# Side-chain recognition in a minibinder for phosphoribosylaminoimidazolesuccinocarboxamide synthase

Target sequence: MVVKKAQPLAIECVVRGYLAGSGWKEYQKQGTVCGVSLPEGLENSSQLPDPIFTPATKAEEGHDENINFDEAVNIVGKNIAEQARELSIELYKRGRDHAAEKGIIIADTKFEFGIFEGELILIERC

Starting binder: SSEEEAIERLIKSLQKNFHLYRRDENGKLVDLNDPLSPEEEIAIEDVVFDIFMVLQKRDLRVEIIEDD

Modelled complex:
């Protein structure tokens, strides 16, 4: 019996509002994070002028690797990548602004999406 | 009810997608304490519930996958 199943995207959809972790390391080396140019003079823990979409591969072994948007497009397709980017940024901003009212910083988000019957869906793993 | 329990599990799962911090005395980001204070727990649940409502408004389907 064949049951239709959600097909997870082969990328992790990360949005960063602050420069920390692997994003900070990449910025130090290249002045960019996942191909996104950033202003000079940012430091570890700096808030970015605008949140950036910084996708990553899903590693079978080791750690996920940061990729640029064109690489994400090559993996999941342009339409899906653009939808995932737009949604990820929206969810980050809403959470960030709400949490900030409560004195909590959300430095980044990480979402996993998939395709079910041709539509983008969110995947939550329990 | 089982519906309320399912929503609660979804809210807790969504919460893990948001990486929570505060600034220390030097302005550096540090993780919030673990475990969160009761006030912090309420605050984050409220934020995440708002995110859940955004997903509902967009009519975005959420699929729960068990990895076990």
């Amino acid at each position: 019996m064949v049951v239709k199943k959600a097909q997870p995207l082969a990328i992790e959809c990360v949005v960063r509002g602050y420069l920390a972790g692997s994003g900070w390391k990449e910025y130090q080396k290249q002045g960019t994070v996942c191909g996104v140019s950033l202003p000079e003079g940012l430091e570890n823990s700096s808030q970015l002028p605008d949140p950036i979409f910084t996708p990553a591969t899903k590693a079978e072994e080791g750690h996920d690797e940061n990729i640029n948007f064109d690489e994400a497009v090559n993996i999941v397709g342009k339409n899906i990548a653009e939808q995932a980017r737009e949604l990820s940024i929206e969810l980050y901003k809403r959470g960030r602004d709400h949490a900030a009212e409560k004195g909590i910083i959300i430095a980044d988000t990480k979402f996993e999406f998939g395709i079910f019957e041709g539509e983008l869906i969110l995947i939550e793993r329990c | 009810s089982s519906e309320e329990e399912a929503i609660e599990r979804l809210i807790k799962s969504l919460q893990k997608n948001f990486h929570l911090y505060r600034r220390d005395e030097n302005g550096k980001l540090v993780d919030l304490n673990d475990p969160l204070s009761p006030e912090e727990e309420i605050a984050i649940e409220d934020v995440v519930f708002d995110i859940f409502m955004v997903l509902q408004k967009r009519d975005l389907r959420v699929e729960i996958i068990e990895d076990d």

The site on the target, phosphoribosylaminoimidazolesuccinocarboxamide synthase, combines a helix face running from L87 to K102 with two stretches of strand, I105–F111 and L120–C126. The 68-residue binder lays its second helix against the target helix. Its first and third strands pair with the two target stretches, and its first helix meets target E124.

All structures and outcomes here are computed predictions, judged at the interface, and none is measured. Each design is compared with the reference, the best design so far, initially the starting binder. Substitutions are always in the binder. Residues numbered above 68 belong to the target, and its lower-numbered residues are marked as such.

## 1. L10→I + H19→T

L10, in the first helix, rests against E124. H19, in the first strand, pairs with the backbone of A107 and D108 and also hydrogen-bonds to D108. The substitutions are expected to enhance affinity, and this design becomes the reference.

I10 makes no lasting target contact. T19 preserves the hydrogen bonds and adds packing on A107, while binder L20 reaches I106. Threonine's β-branched side chain favors strands and may steady this pairing, although its effect is not separated from that of I10.

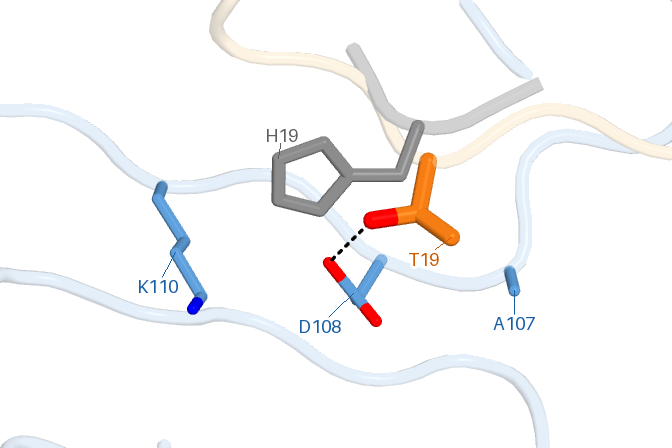
H19→T beside target A107, D108 and K110, with the old side chain gray, the new one orange and target residues blue. Throughout, dashed lines are the polar contacts of just the one model drawn; some don't hold up in repeat predictions, and the text doesn't count them.

## 2. R9→K + I65→M

R9 of the first helix grazes C126. In the third strand, I65 packs against I123 and R125 and pairs with the backbone of E124 and C126. Expected affinity is essentially unchanged, and the reference stays.

K9 settles against C126 and M65 reaches target P8, but the backbone bonding to C126 is lost. Extra side-chain contact may be offset by fraying at the strand's end.

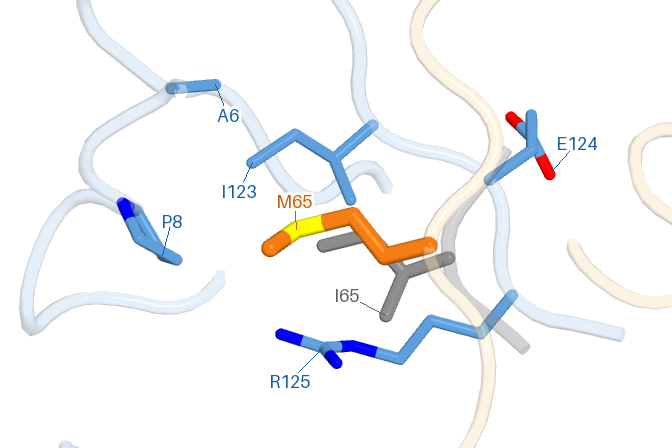
I65→M with target A6, P8, I123, E124 and R125.

## 3. S13→F + L55→I + L60→S

S13, in the first helix, hydrogen-bonds to E124. L55 of the second helix touches L91, and L60, in the following loop, lies against L87, I121 and L122. This combination is expected to reduce affinity sharply.

F13 still touches E124 but cannot hydrogen-bond to it, and S60 leaves its hydrophobic patch. I55 keeps L91 and adds L122. Losing a polar partner and a nonpolar anchor together probably explains the cost.

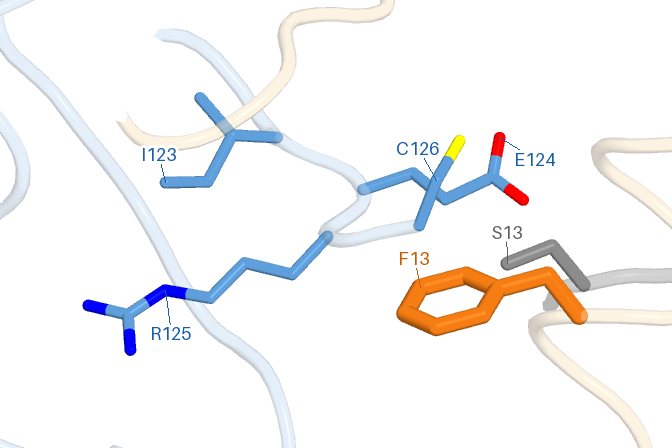
S13→F with target I123, E124, R125 and C126.

## 4. L20→H + I44→W + E63→F

L20, in the first strand, covers I104 and I106, while I44 of the second helix only brushes I104. E63, in the third strand, touches I121 and pairs with the backbone of L122 and E124. Affinity is expected to fall.

W44 packs on I104 and I106, from which H20 largely withdraws. F63 adds target A6 and F116, but binder L60 and R61 lose packing on L122 and I121, respectively. The aromatic rings may disturb a fit that smaller side chains already achieve.

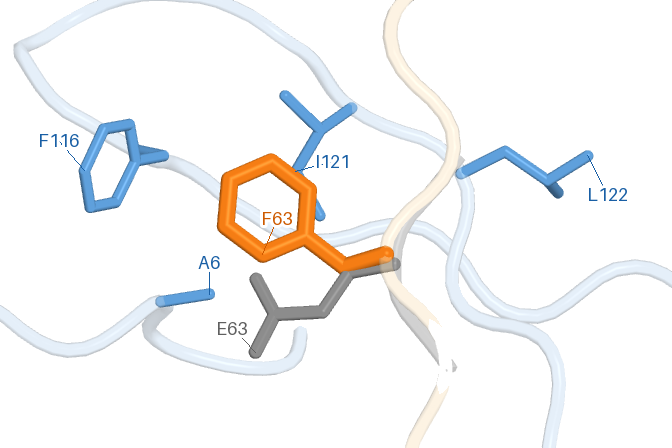
E63→F with target A6, F116, I121 and L122.

## 5. L29→P + D46→P + F52→L

L29, in the second strand, contacts target Y18, S45 and I105. In the second helix, D46 forms a salt bridge with K102, whereas F52 has no persistent target partner. The expected result is reduced affinity.

Of L29's partners, P29 retains only target S45. P46 touches K102 without pairing with its charge, and L52 stays clear of the target. Proline lacks a backbone NH, so strain in the helix or strand may compound the lost salt bridge.

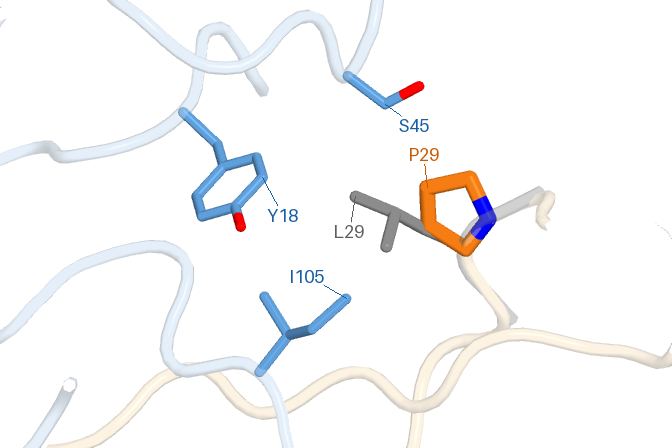
L29→P with target Y18, S45 and I105.

## 6. F18→L + L29→K + L60→F

F18, in the first strand, sits against I106 and T109. L29 meets target Y18, S45 and I105, and the loop residue L60 meets L87, I121 and L122. Little change in affinity is expected, so the reference stands.

L18 keeps the same partners, K29 merely skims target S45, and F60 extends to F113 and L120. Either the gain at 60 balances the loss at 29, or neither matters much.

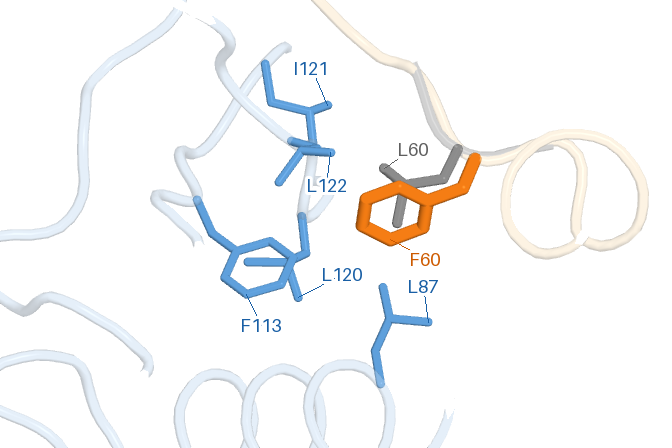
L60→F with target L87, F113, L120, I121 and L122.

## 7. D50→N + E66→Q

D50, midway along the second helix, forms a salt bridge with R94 and leans on H98. E66, in the third strand, hardly reaches C126. Replacing both acids with amides is expected to reduce affinity.

N50 keeps H98 but loses the salt bridge, and binder V47 slips from G95 and K102. Q66 remains peripheral. Because asparagine nearly matches aspartate in shape, the missing charge opposite R94 is the likeliest cause.

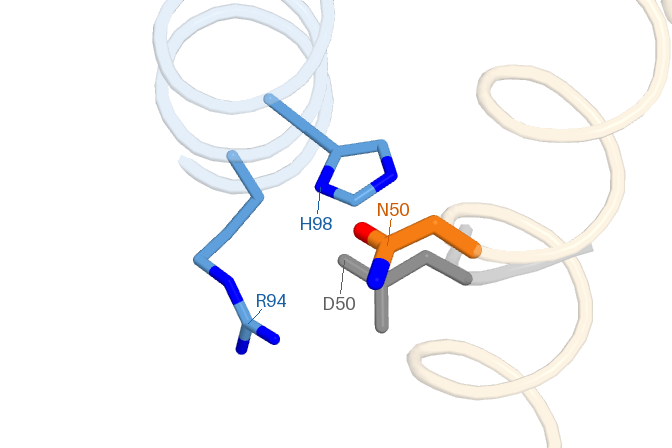
D50→N with target R94 and H98.

## 8. R9→K + F18→M

R9 makes glancing contact with C126 from the first helix, and F18 packs on I106 and T109 from the first strand. This pair leaves expected affinity about level and is not kept.

K9 again meets C126 and M18 holds the phenylalanine's partners, although binder N17 loses its contacts with F111 and E124. Together with design 6, this suggests that position 18 accepts sizable nonpolar side chains without requiring a ring.

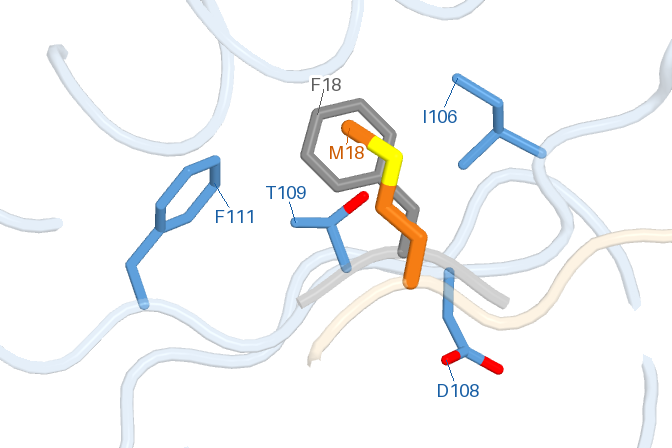
F18→M with target I106, D108, T109 and F111.

## 9. D50→Q + E63→D + D67→R

D50 pairs with the charge of R94, and E63 lies on I121. D67, in the C-terminal tail, makes backbone contact with C126. A large reduction in affinity is expected.

Q50 touches R94 and H98 without a salt bridge, while R67 brings positive charge close to R125. The electrostatics thus appear to worsen beside two target arginines. D63 keeps the existing contacts, though aspartate generally suits strands poorly.

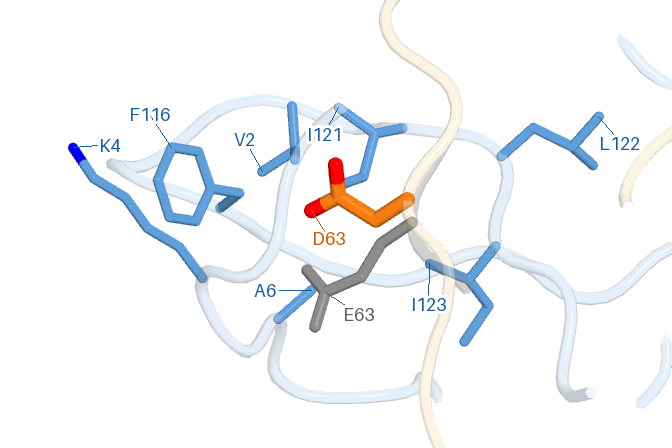
E63→D with target A6, F116, I121, L122 and neighboring residues.

## 10. R23→Y + A43→G + R58→K

R23, in the first strand, lightly touches target Y18 and I105. In the second helix, A43 contacts K102, while R58 packs on L87 and E90 and forms a salt bridge with the latter. No appreciable shift in affinity is expected, and the reference is retained.

Y23 packs on I105 and hydrogen-bonds to the backbone of target S45, whereas G43 loosens from K102. These small changes may cancel. K58 preserves the salt bridge, suggesting that either basic side chain serves.

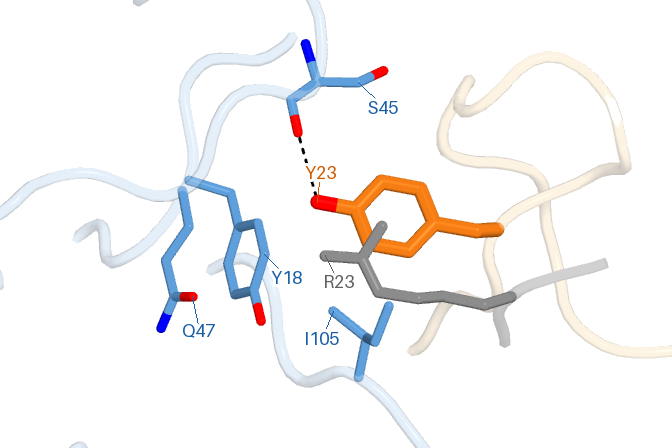
R23→Y with target Y18, S45, Q47 and I105.

## 11. S13→G + L14→M + D46→H

S13 and L14 both meet E124 from the first helix, with serine supplying a hydrogen bond. D46 is the ionic partner of K102. Together, the substitutions are expected to reduce affinity.

All the new side chains make only faint target contact, and the hydrogen bond and salt bridge disappear. These polar losses echo designs 3 and 5 and plausibly account for the result. Glycine may also loosen the helix.

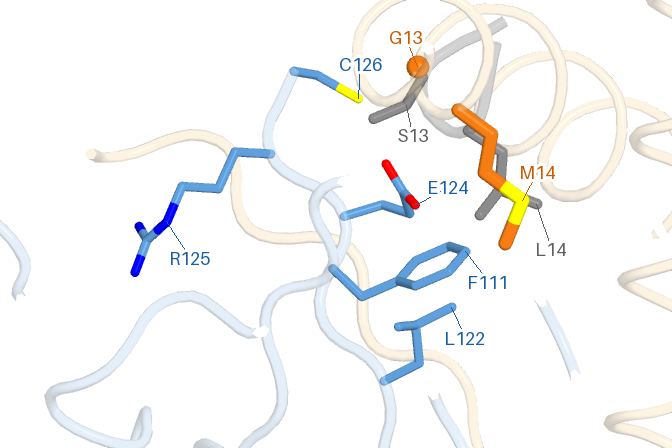
S13→G + L14→M with target F111, L122, E124, R125 and C126.

## 12. D50→E + L55→V

Both positions lie in the second helix, D50 against R94 and H98, and L55 against L91. Expected affinity drops.

E50 maintains the salt bridge, but the shorter V55 scarcely reaches L91, and binder I51 loses R94. Poorer packing between the helices is a likely explanation. The longer acid may also contribute, so keeping the charge at 50 does not ensure a neutral outcome.

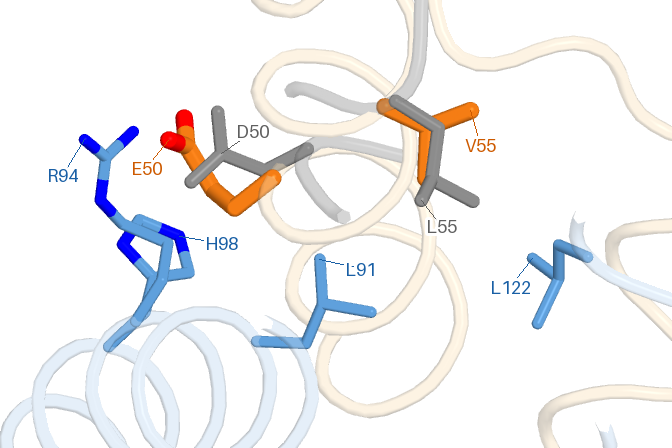
D50→E + L55→V with target L91, R94, H98 and L122.

## 13. L29→Q + V54→P + E63→Q

L29 touches target Y18, S45 and I105. V54, within the second helix, packs on L91 and R94, and E63 lies on I121. The design is expected to reduce affinity greatly.

Q29 keeps only I105 and P54 only R94. Q63 maintains the strand pairing, but turns toward target K5 and A6 and hydrogen-bonds to the backbone of A6. Since design 6 tolerates a polar residue at 29, proline disrupting the helix is the leading suspect, though it is not tested alone.

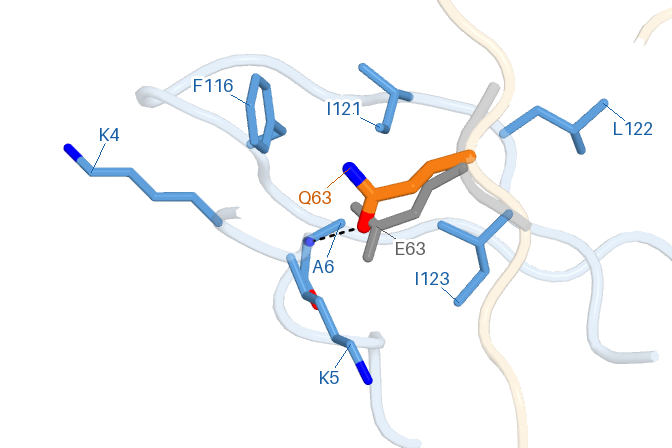
E63→Q with target K4, K5, A6, I121 and neighboring residues.

## 14. R58→K + L60→I + E63→V

These positions span the passage from second helix to third strand. R58 contacts L87 and E90, L60 covers L87, I121 and L122, and E63 touches I121. The set is expected to enhance affinity and becomes the new reference.

K58 keeps the salt bridge to E90, I60 retains L87 and I121, and V63 preserves both the I121 contact and the strand pairing. No new contact explains the gain. Compact, strand-favoring valine may suit this nonpolar spot better than phenylalanine or the polar alternatives, but the credit belongs to the set.

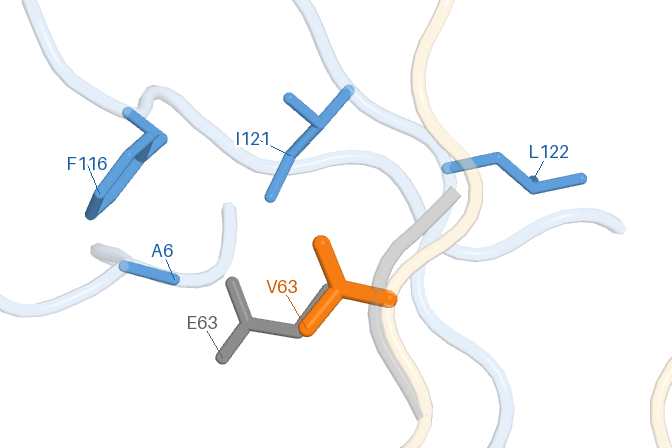
E63→V with target A6, F116, I121 and L122.

## 15. Y21→W + I65→M + D68→Q

Y21, in the first strand, pairs with the backbone of I105 and packs on A107. I65 touches I123 and pairs with E124 and C126, while the terminal D68 has no stable partner. Affinity is expected to stay much the same, leaving the reference in place.

W21 spreads onto target Y18, A20, S45 and I105, but binder R23 and L29 lose their hydrogen bonds to target S45. M65 exchanges the C126 pairing for target P8, and Q68 remains free. Added packing appears to be offset by lost hydrogen bonds.

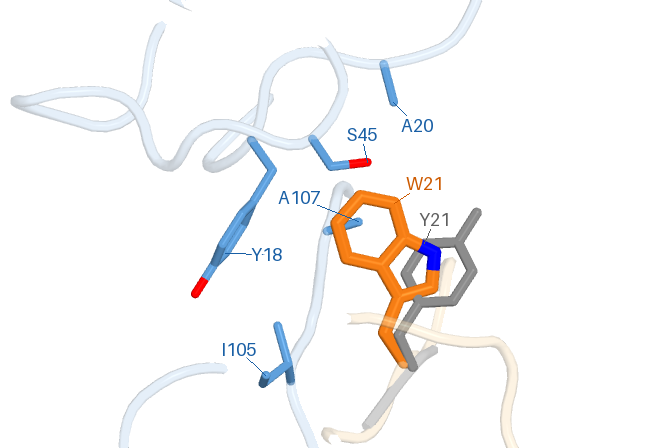
Y21→W with target Y18, A20, S45, I105 and A107.

## 16. Y21→W + I65→M

Here D68 is left alone, and only Y21, beside I105 and A107, and I65, beside I123, are replaced. Expected affinity again matches that of the reference, which is kept.

W21 and M65 repeat their exchange of hydrogen bonds for packing. Comparison with design 15 indicates that D68→Q has little effect in this setting.

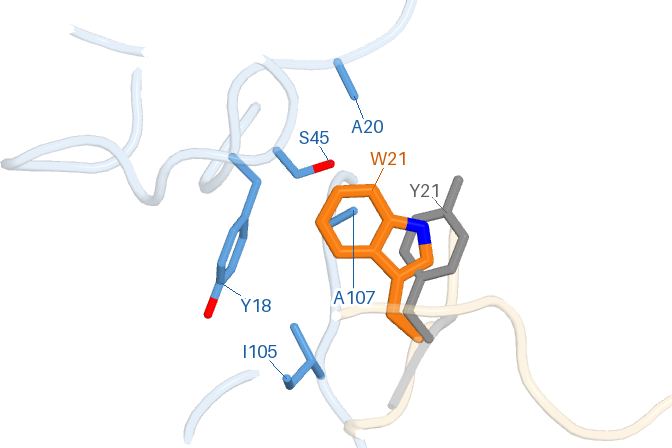
Y21→W among target Y18, A20, S45, I105 and A107.

## 17. A43→M + V47→A + V54→I

Along the second helix, A43 touches K102, V47 nestles among G95, H98, A99 and K102, and V54 meets L91 and R94. These substitutions are expected to reduce affinity.

M43 extends to H98, A99 and I104, but A47 holds only H98, and binder D46 loses its salt bridge with K102. I54 keeps valine's partners. Methionine's added reach apparently fails to replace valine's close fit at 47, and may crowd K102.

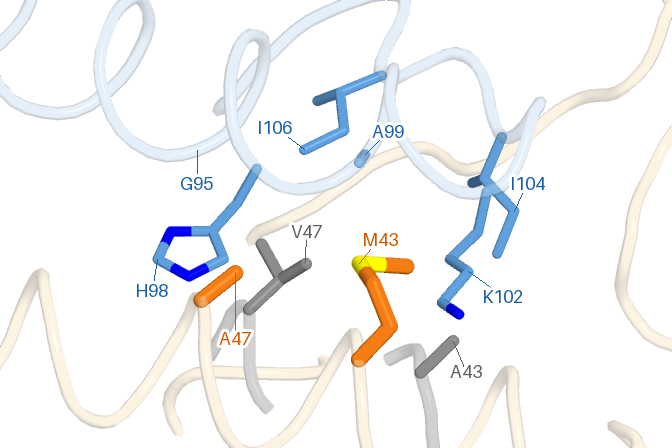
A43→M + V47→A with target G95, H98, A99, K102, I104 and I106.

## 18. L14→M + I65→M

L14 rests on E124 from the first helix, and I65 lies on I123 near the end of the third strand. The expected effect on affinity is negligible, and the reference holds.

M14 retains E124, while M65 again gains target P8 and loses the C126 pairing. This tolerance suggests that the decline in design 11 owes more to S13→G or D46→H than to L14→M.

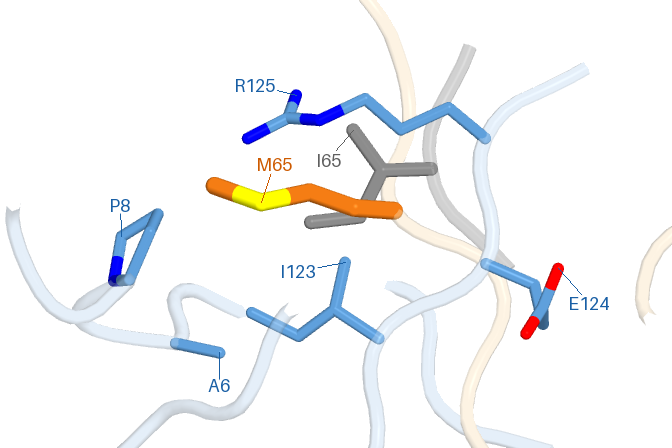
I65→M with target A6, P8, I123, E124 and R125.

## The resulting binder

Design 14 is the best overall, carrying L10→I + H19→T + R58→K + L60→I + E63→V. Its interface is predicted with confidence, and its affinity is expected to exceed that of the starting binder.

Final binder: SSEEEAIERIIKSLQKNFTLYRRDENGKLVDLNDPLSPEEEIAIEDVVFDIFMVLQKKDIRVVIIEDD

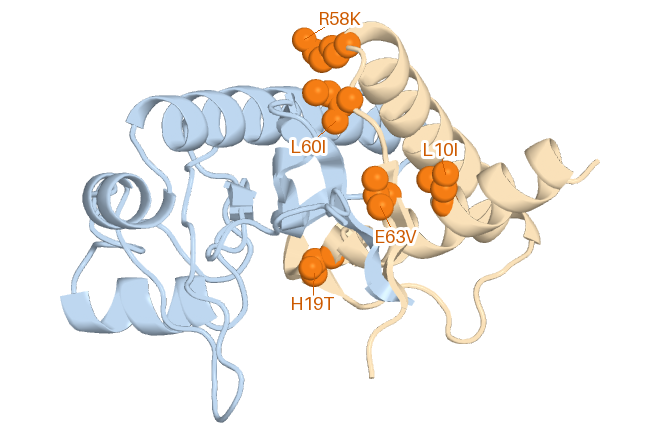
The whole final complex, with the target pale blue, the binder pale orange and side chains that differ from the start as orange spheres.

## What this target wants

The predictions favor a binder that pairs strands with both I105–K110 and L122–C126 while laying an unbroken helix along L87–K102. The preferred designs have compact β-branched residues in those strands: threonine at binder position 19, beside D108, and valine at 63, beside I121. Most such preferences are inferred from grouped substitutions.

Nonpolar contact is carried by binder V47, I51, V54 and L55 on the target helix, L20 on I104 and I106, and a sizable hydrophobic residue at 60, best represented by isoleucine. Position 18 tolerates phenylalanine, leucine or methionine. Around this core, the predictions favor aspartates at 46 and 50 facing K102 and R94, lysine or arginine at 58 facing E90, and serine at 13 to hydrogen-bond with E124.

They disfavor proline in the second helix, smaller side chains at 47, 55 or 60, loss of these polar partnerships, and positive charge beside R125. Larger residues at 21 and 65 bring no predicted benefit, probably because their extra packing comes at the cost of existing hydrogen bonds.